# Reading the interface between a minibinder and cyclic pyranopterin monophosphate synthase

Let's begin with the surface our binder covers: a helix, a β-strand running beside it, and the loops leading into each. It belongs to cyclic pyranopterin monophosphate synthase from Armatimonadota. Every structure and every verdict on binding here comes from computation, and none from measurement.

Here is the target: MARLSHADSEGNPQMVDVSQKPATTRRAIAEAFVRLTDEHLKAMDSLPKGDALAVAKIAGISAAKKTYDLIPLCHPLPLTFVGVEIERTEGGLKITGEAKTDAPTGVEVEALMAVTVAALTIYDMVKAIGQEITIEGVRLVEKTGGKSDWKRNP

And here is our 68-residue starting binder: GEKVIKETMDDPFEAGDFLFSKYPDIKVERVYDEADPKLENEYLNIRFIRKKDGEKFLFKAKLIGEKR

A model of the two together, with the target as the first chain:
Amino acid sequence: MARLSHADSEGNPQMVDVSQKPATTRRAIAEAFVRLTDEHLKAMDSLPKGDALAVAKIAGISAAKKTYDLIPLCHPLPLTFVGVEIERTEGGLKITGEAKTDAPTGVEVEALMAVTVAALTIYDMVKAIGQEITIEGVRLVEKTGGKSDWKRNP
Amino acid sequence: GEKVIKETMDDPFEAGDFLFSKYPDIKVERVYDEADPKLENEYLNIRFIRKKDGEKFLFKAKLIGEKR
């Protein structure tokens, strides 16, 4: 990058000026992984998975909608869609978050916020079993609708 | 296909609490929020399966408590 996205020419923080950009349908997908021990995974198998994982999904969705309250240089965005999926993987859970808006700026941070808070909610729900919980791999997977599309290679 | 349940709720956590209290033996498949900022409406949607018979449902909760 030739320049930081939220800094002026002197490096001071500032919001990105989007007044000259067209409003388009912007979409982003992010992911995170929650690494869990076998003990955590066994305990989760004995619970109603819909209730626990659904609570984490709802928390992630709510957090994405509050992103401009928490990330000081993000624009307030009128989100048209936010979704969170959680699937079991080897050694843990994979969280996928998707956000959409019709706006002149992207929704990467909103998608990242969704998966991050969903992961933290899972952490909080299972920490009594043991503290060996790792939230990792918080990253953008795909974005579309802006100046250039981007997709992470498998 | 799926049966639709519609409710009005203040926020997404109230919607979740309502659903799990009224339908305790379900498998949640998808949770997503949809909004039309021009019409000022917003719905939390939960697709779920009732475990006893595999019946598919879409719960649509209109959210009215968080205006900006």
């Amino acid at each position: 990058m030739a320049r930081l996205s939220h800094a002026d020419s002197e490096g001071n923080p500032q919001m990105v000026d989007v007044s000259q950009k067209p409003a388009t349908t912007r979409r982003a997908i992010a992911e995170a992984f929650v690494r869990l021990t076998d003990e955590h995974l066994k305990a989760m198998d004995s619970l109603p998975k819909g209730d626990a994982l659904a609570v984490a999904k709802i928390a992630g969705i709510s957090a994405a909608k509050k992103t401009y309250d928490l990330i000081p240089l993000c624009h307030p965005l009128p989100l048209t869609f936010v979704g969170v999926e959680i699937e079991r993987t080897e050694g843990g859970l994979k969280i996928t978050g998707e956000a959409k808006t019709d706006a002149p700026t992207g929704v990467e941070v909103e998608a990242l916020m969704a998966v991050t808070v969903a992961a933290l909610t899972i952490y909080d729900m299972v920490k009594a079993i043991g503290q060996e919980i790792t939230i990792e791999g918080v990253r953008l997977v795909e974005k579309t609708g802006g100046k250039s599309d981007w997709k992470r290679n498998p | 296909g799926e049966k639709v349940i519609k409710e009005t709720m203040d926020d997404p956590f109230e919607a979740g609490d309502f659903l799990f209290s009224k339908y305790p033996d379900i498998k949640v498949e998808r949770v997503y929020d949809e909004a039309d900022p021009k019409l000022e409406n917003e719905y939390l949607n939960i697709r779920f399966i009732r475990k006893k018979d595999g019946e598919k449902f879409l719960f649509k909760a209109k959210l009215i408590g968080e205006k900006r």

The binder's second strand pairs with the target's strand, making backbone hydrogen bonds from Val31, Asp33 and Ala35 to target Val84, Val82 and Thr80. Its first helix lays Phe13 and Phe20 against the target's helix. A script picks the changes, and we compare each mutant with the best design so far, which we call the parent.

## 1. Phe20 to Trp, Glu42 to Met

Binding with Phe20 to Trp and Glu42 to Met is predicted to worsen, so we keep the parent. In the binder's helix, the larger ring leaves target Asp51, keeps Ala54 and reaches Gly50, Val55 and Ile58. On the third strand, methionine gives up glutamate's salt bridge to target Lys65, although binder Glu66 picks one up. Either change could be responsible.

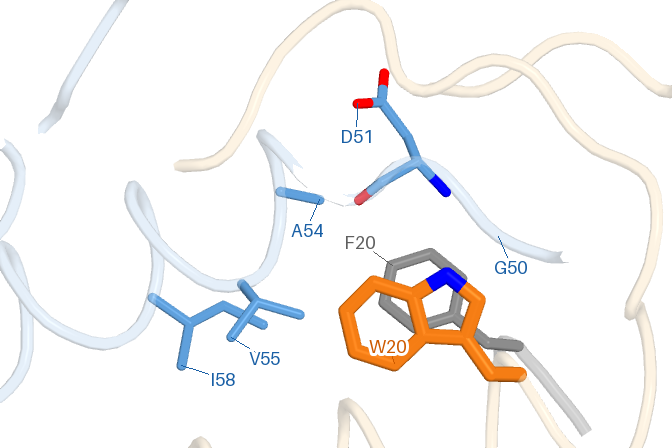
Binder Phe20 to Trp beside target Gly50, Asp51, Ala54, Val55 and Ile58, with the old side chain gray, the new one orange and the target's residues blue. Here and below, any dashes link polar atoms that lie close in one sampled model; only those that persist from model to model count as bonds in the text.

## 2. Tyr32 to Trp, Leu39 to Gln

Provided Tyr32 to Trp and Leu39 to Gln are present, the binder's predicted hold tightens, and this mutant becomes the parent. Tryptophan lies against target Phe81 as tyrosine did, offering a broader ring. In the binder's loop, leucine had no lasting contact, whereas glutamine rests on target Pro78 and hydrogen-bonds to the backbone of Leu79. Both look useful, but we cannot divide the credit.

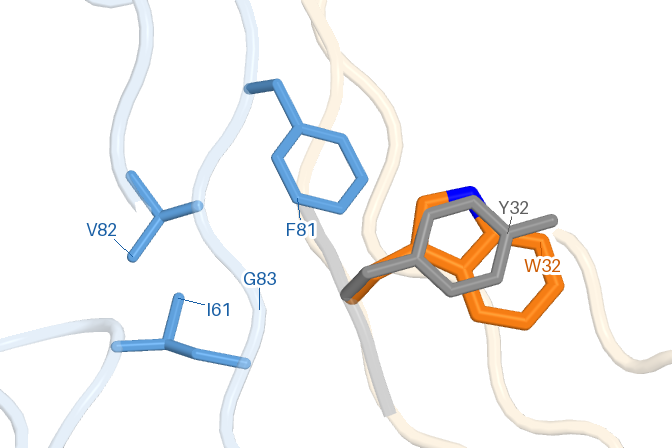
Tyr32 to Trp, with target Ile61, Phe81, Val82 and Gly83.

## 3. Val28 to Leu

Due to Val28 to Leu, the modelled interaction is undermined, and the parent stays. Both side chains meet target Gly50 and Ala54, so the extra length finds no new partner. Nearby, binder Arg30 loses its salt bridge to target Glu85. Perhaps the shorter, β-branched valine simply suits this strand position better.

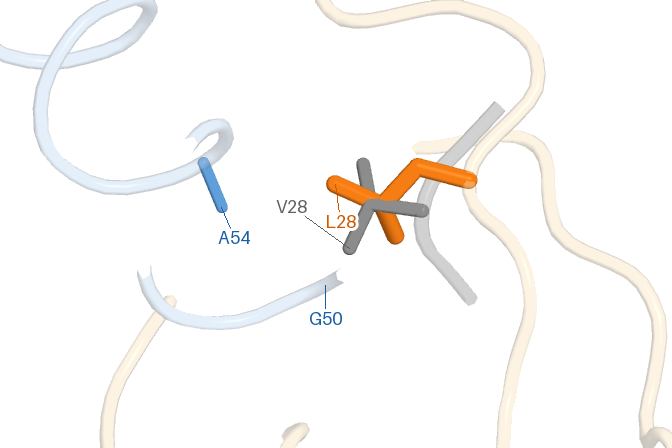
Val28 to Leu beside target Gly50 and Ala54.

## 4. Pro37 to Glu, Gln39 to Gly

Engineered into the parent, Pro37 to Glu and Gln39 to Gly loosen predicted binding, so we drop them. Proline rested on target Thr80, while glutamate brings a negative charge close to target Asp102. Glycine only grazes target Pro78 and loses the hydrogen bond to Leu79. Repulsion and lost contact may both contribute.

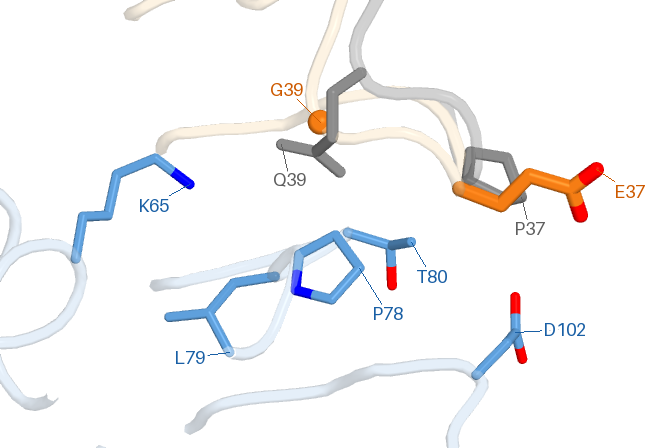
Pro37 to Glu and Gln39 to Gly, with target Lys65, Pro78, Leu79, Thr80 and Asp102.

## 5. Glu29 to Asp

Under Glu29 to Asp, the interface is expected to become weaker, and we leave this change behind. Either acid only brushes target Lys57 and Glu85, so the local contacts don't explain it. Farther off, binder Gln39 loses its hydrogen bond to target Leu79, which may reflect a shift in the pose.

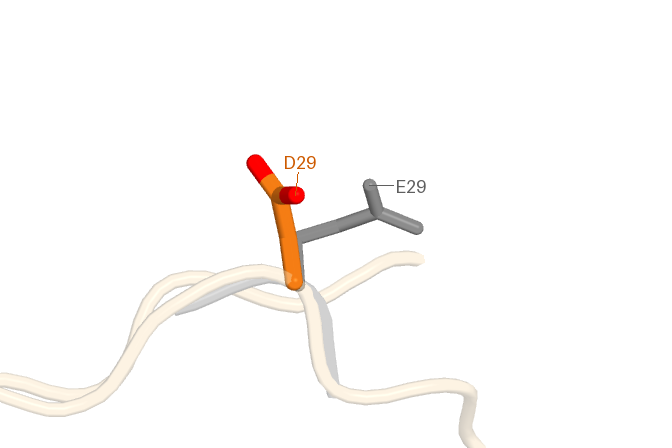
Glu29 to Asp, with no target residue close enough to draw.

## 6. Asp33 to Tyr

Binding with Asp33 to Tyr improves in the prediction, giving us a new parent. Aspartate touched target Ile61 and formed a salt bridge with Lys65. Tyrosine gives up that bridge but still touches both residues, keeps the backbone hydrogen bond to Val82, and now nestles against Leu79, Phe81 and Val82.

Notice where the ring sits: on a largely hydrophobic patch between the target's helix and strand. Covering that patch seems to be worth more than pairing the charges.

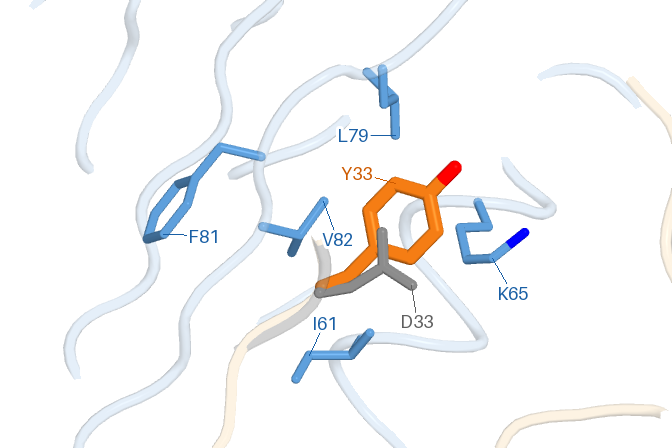
Asp33 to Tyr among target Ile61, Lys65, Leu79, Phe81 and Val82.

## 7. Gly16 to Val

Provided Gly16 to Val is present, we expect the binder's hold to loosen, so glycine stays. Valine turns a glancing contact with target Ile58 into a real one. But binder Phe20 loses Ile58, and binder Leu44 moves from target Ile61 to Ile58. A side chain on this face of the helix may displace its neighbours.

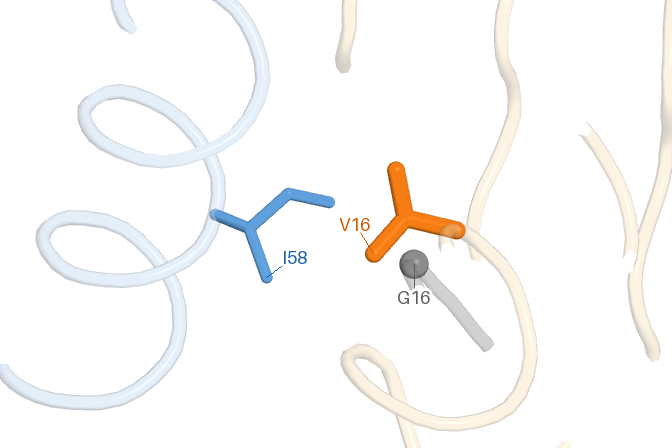
Gly16 to Val next to target Ile58.

## 8. Pro12 to Leu, Glu29 to Lys

With Pro12 to Leu and Glu29 to Lys, the computed interaction is essentially undisturbed, and the parent stands. Proline skimmed the target's helix, whereas leucine settles against its Ile61, Ser62 and Lys65. However, binder Phe13, Val31 and Tyr33 each give up some contact, possibly cancelling the gain. Lys29 remains as peripheral as glutamate was.

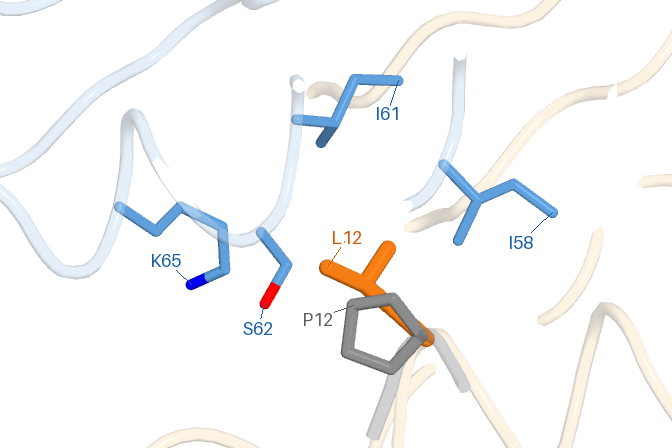
Pro12 to Leu, with target Ile58, Ile61, Ser62 and Lys65.

## 9. Ile46 to Lys, Glu66 to Ile

Engineered into the parent, Ile46 to Lys and Glu66 to Ile loosen predicted binding sharply, and we discard both. Isoleucine at 66 cannot keep glutamate's salt bridge to target Lys65. Position 46, on the third strand, hardly reaches target Ile58 in either form, yet binder Phe13 loses target Ala59 and Ser62, and Phe20 loses Ala54. The lysine may unsettle the binder's own packing, though we cannot separate that from the lost bridge.

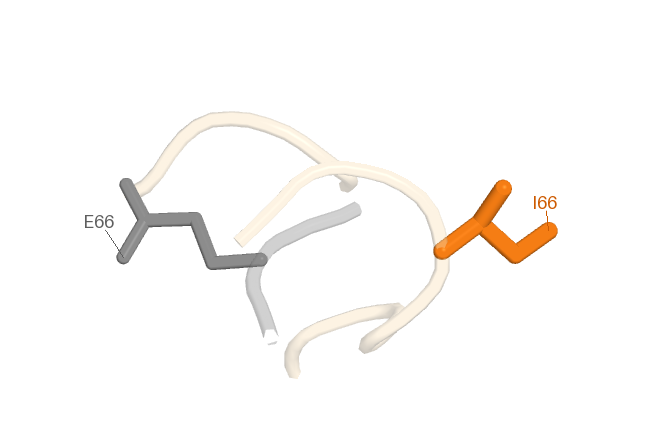
Glu66 to Ile, with the old binder laid onto the new pose and no target residue near enough to draw.

## 10. Lys67 to Arg, Arg68 to Gln

Under Lys67 to Arg and Arg68 to Gln, the modelled interface is about as strong as before, so the parent remains. Position 67 has no stable partner either way. Arg68 leaned on target Lys65 and hydrogen-bonded to the backbones of Lys65 and Leu77, and glutamine loses all of this. Those contacts, at the very tip of the binder, apparently count for little.

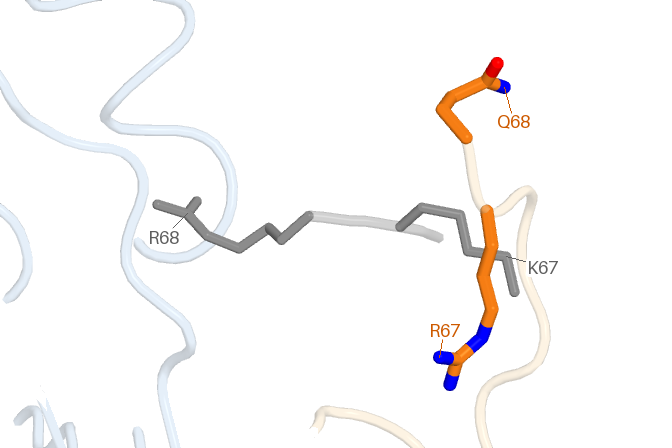
Arg68 to Gln and Lys67 to Arg, with the old binder laid onto the new pose and no target residue within drawing range.

## 11. Lys38 to Asn, Lys67 to Arg

Binding with Lys38 to Asn and Lys67 to Arg is predicted to hold, and we don't adopt them. Neither loop position engages the target consistently, before or after, which probably explains the indifference.

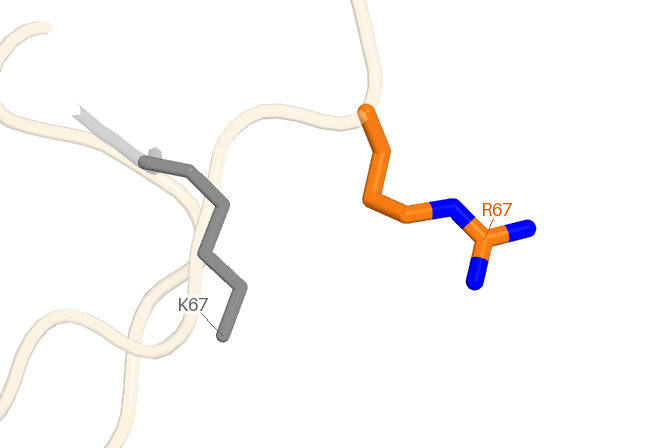
Lys67 to Arg, with the old binder laid onto the new pose and no target residue close enough to show.

## 12. Gly16 to Tyr, Gln39 to Val

Provided Gly16 to Tyr and Gln39 to Val are present, the computed hold loosens, and the parent stays. Tyrosine reaches target Ala54, Val55 and Ile58 and hydrogen-bonds to the backbone of Asp51. But binder Phe20 loses Ala54 and Ile58, echoing the displacement we saw with valine at 16. Meanwhile, Val39 gives up glutamine's contacts with target Pro78 and Leu79, so either change could be costly.

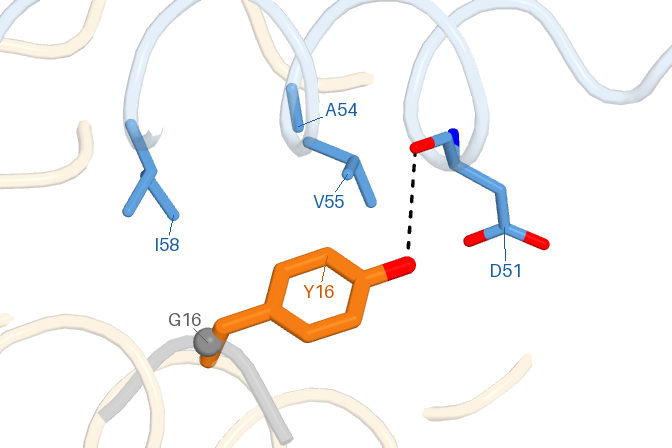
Gly16 to Tyr against target Asp51, Ala54, Val55 and Ile58.

## 13. Lys67 to Arg

With Lys67 to Arg alone, the predicted interaction is undisturbed, and we keep lysine. The old side chain had no regular partner. The new one brings its positive charge near target Lys65 at no evident cost, perhaps because the tail can move.

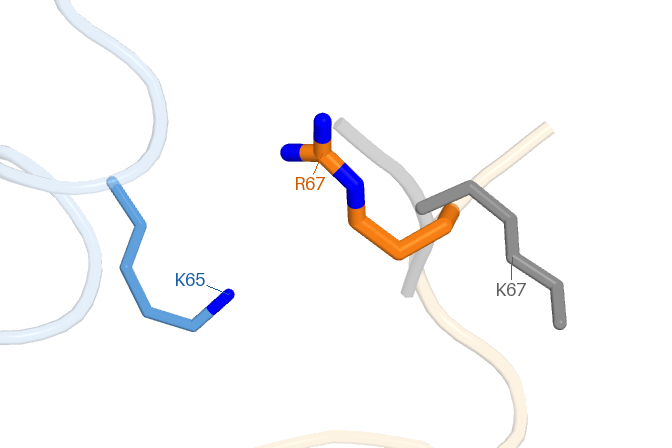
Lys67 to Arg near target Lys65.

## 14. Glu34 to Ser

Engineered into the parent, Glu34 to Ser preserves modelled binding, and the parent stands. Glutamate only skims target Thr80 and Phe81, and serine skims just Thr80. Although it sits on the pairing strand, this side chain seems to contribute little.

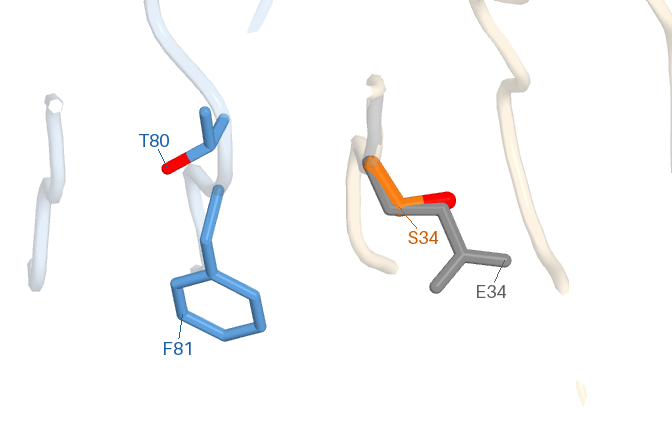
Glu34 to Ser beside target Thr80 and Phe81.

## 15. Phe20 to Trp, Asp36 to Leu

Under Phe20 to Trp and Asp36 to Leu, we expect a weaker interface, so neither goes forward. Tryptophan meets the same target Ala54, Val55 and Ile58 that phenylalanine now does. Leucine loses aspartate's faint contact with target Thr80, and binder Pro37 comes off Thr80 too. Both mutants carrying Trp20 fare worse, but neither tests it alone.

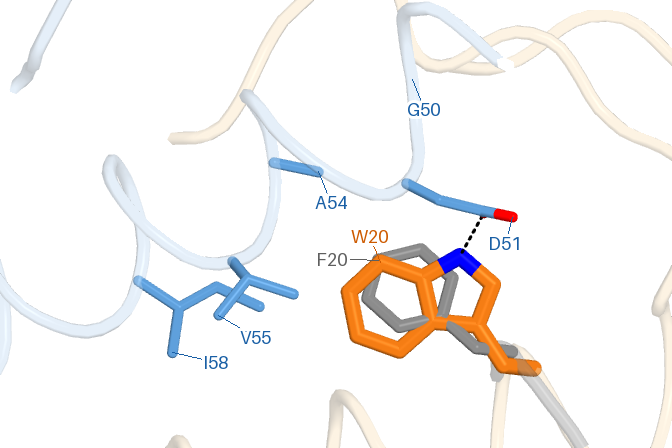
Phe20 to Trp, with target Gly50, Asp51, Ala54, Val55 and Ile58.

## 16. Pro37 to Ser

Binding with Pro37 to Ser holds in the prediction, and proline stays. Serine trades contact with target Thr80 for a hydrogen bond to Asp102. So proline looks dispensable, and the fourth mutant more likely suffered from glutamate's charge, the loss of Gln39, or both.

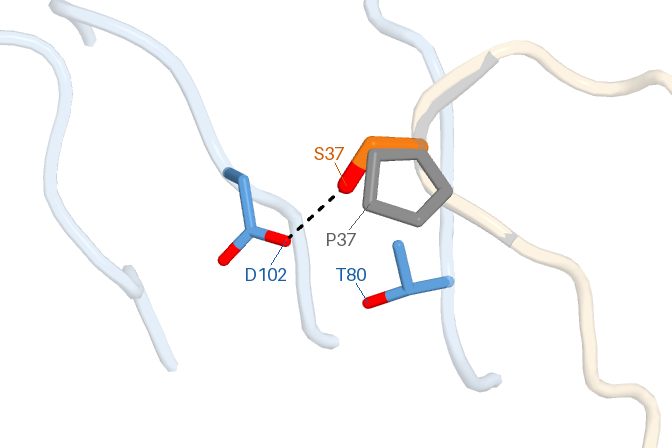
Pro37 to Ser, with target Thr80 and Asp102.

## 17. Pro12 to Leu, Arg68 to Gln

Provided Pro12 to Leu and Arg68 to Gln are present, the binder's predicted grip is about the same, so we keep the parent. Leucine again gains target Ile61, Ser62 and Lys65 while binder Phe13 loses Ala59. Glutamine again forfeits the backbone hydrogen bonds to target Lys65 and Leu77. Both changes have appeared in neutral mutants before, suggesting that neither matters much.

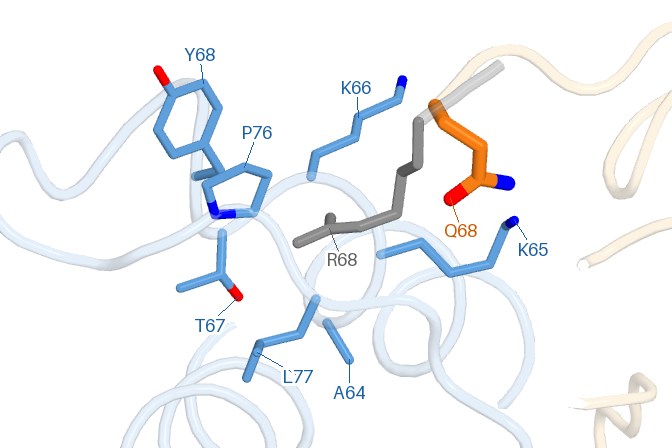
Arg68 to Gln, with target residues including Lys65, Tyr68, Pro76 and Leu77.

## 18. Tyr33 to Val, Glu34 to Ser

Due to Tyr33 to Val and Glu34 to Ser, the computed interaction is severely undermined, and the parent stays. Valine keeps the backbone hydrogen bond and still touches target Ile61 and Lys65, but no longer covers Leu79, Phe81 and Val82. Binder Gln39 and Leu44 lose contacts as well. Since Ser34 was harmless alone, the missing ring is the likely cause. Being hydrophobic is apparently not enough here without the reach.

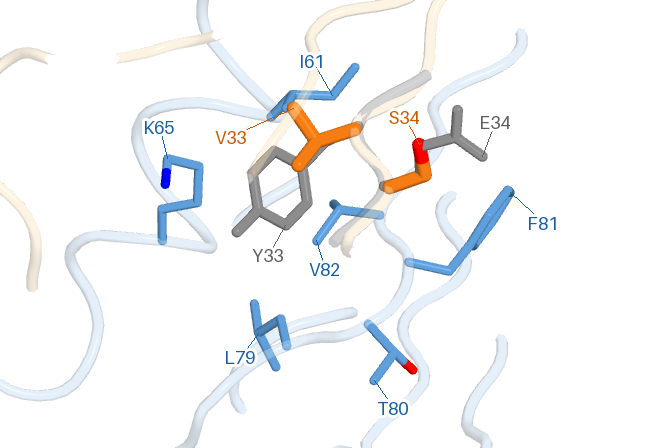
Tyr33 to Val and Glu34 to Ser, with target Ile61, Lys65, Leu79, Thr80, Phe81 and Val82.

## 19. Glu29 to Lys

Engineered into the parent, Glu29 to Lys preserves predicted binding, and we keep glutamate. Both side chains only graze target Lys57 and Glu85. Reversing the charge is tolerated where aspartate was not, so charge hardly explains the earlier result. Aspartate's poorer fit to β-strands might.

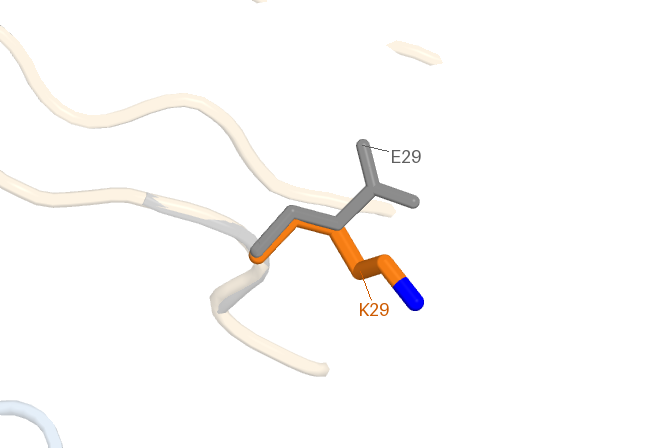
Glu29 to Lys, with no target residue near enough to draw.

## What this target wants

Our best design is the sixth mutant, carrying Tyr32 to Trp, Asp33 to Tyr and Leu39 to Gln. It is predicted to bind far better than the starting design, with a confidently modelled interface.

Here is its sequence: GEKVIKETMDDPFEAGDFLFSKYPDIKVERVWYEADPKQENEYLNIRFIRKKDGEKFLFKAKLIGEKR

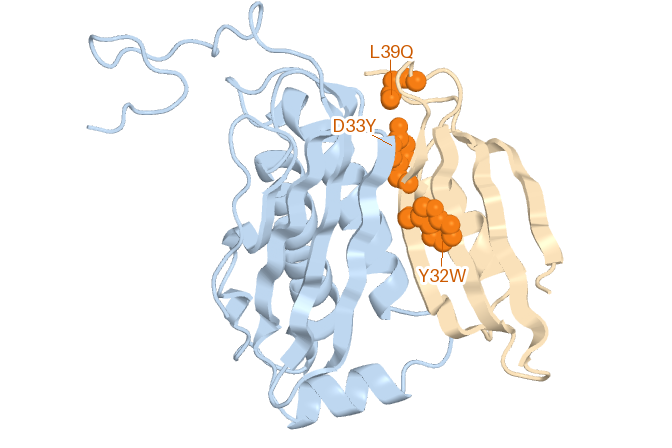
The whole final complex, with the target pale blue, the binder pale orange and the side chains that differ from the start as orange spheres.

The predictions favor a binder strand paired with target Thr80 and Val82, carrying a large aromatic side chain at position 33 to cover target Ile61, Leu79, Phe81 and Val82. That is our clearest lesson. They also favor, as a pair, Trp32 against target Phe81 and Gln39 reaching Pro78 and the backbone of Leu79.

Along the target's helix, the favored design keeps the hydrophobic Phe13, Phe20, Val28, Val31 and Leu44, with glycine at 16 apparently leaving them room. Binder Glu42 and Glu66 pair with target Lys65, though neither is tested alone. Binder positions 12, 34, 38, 67 and 68 tolerate the changes tried, and 37 accepts serine.

The predictions argue against added bulk at 16 or 28, aspartate at 29, and a short side chain at 33. Less certainly, because these came with other changes, they discourage tryptophan at 20, lysine at 46, an acid near target Asp102, and giving up Gln39.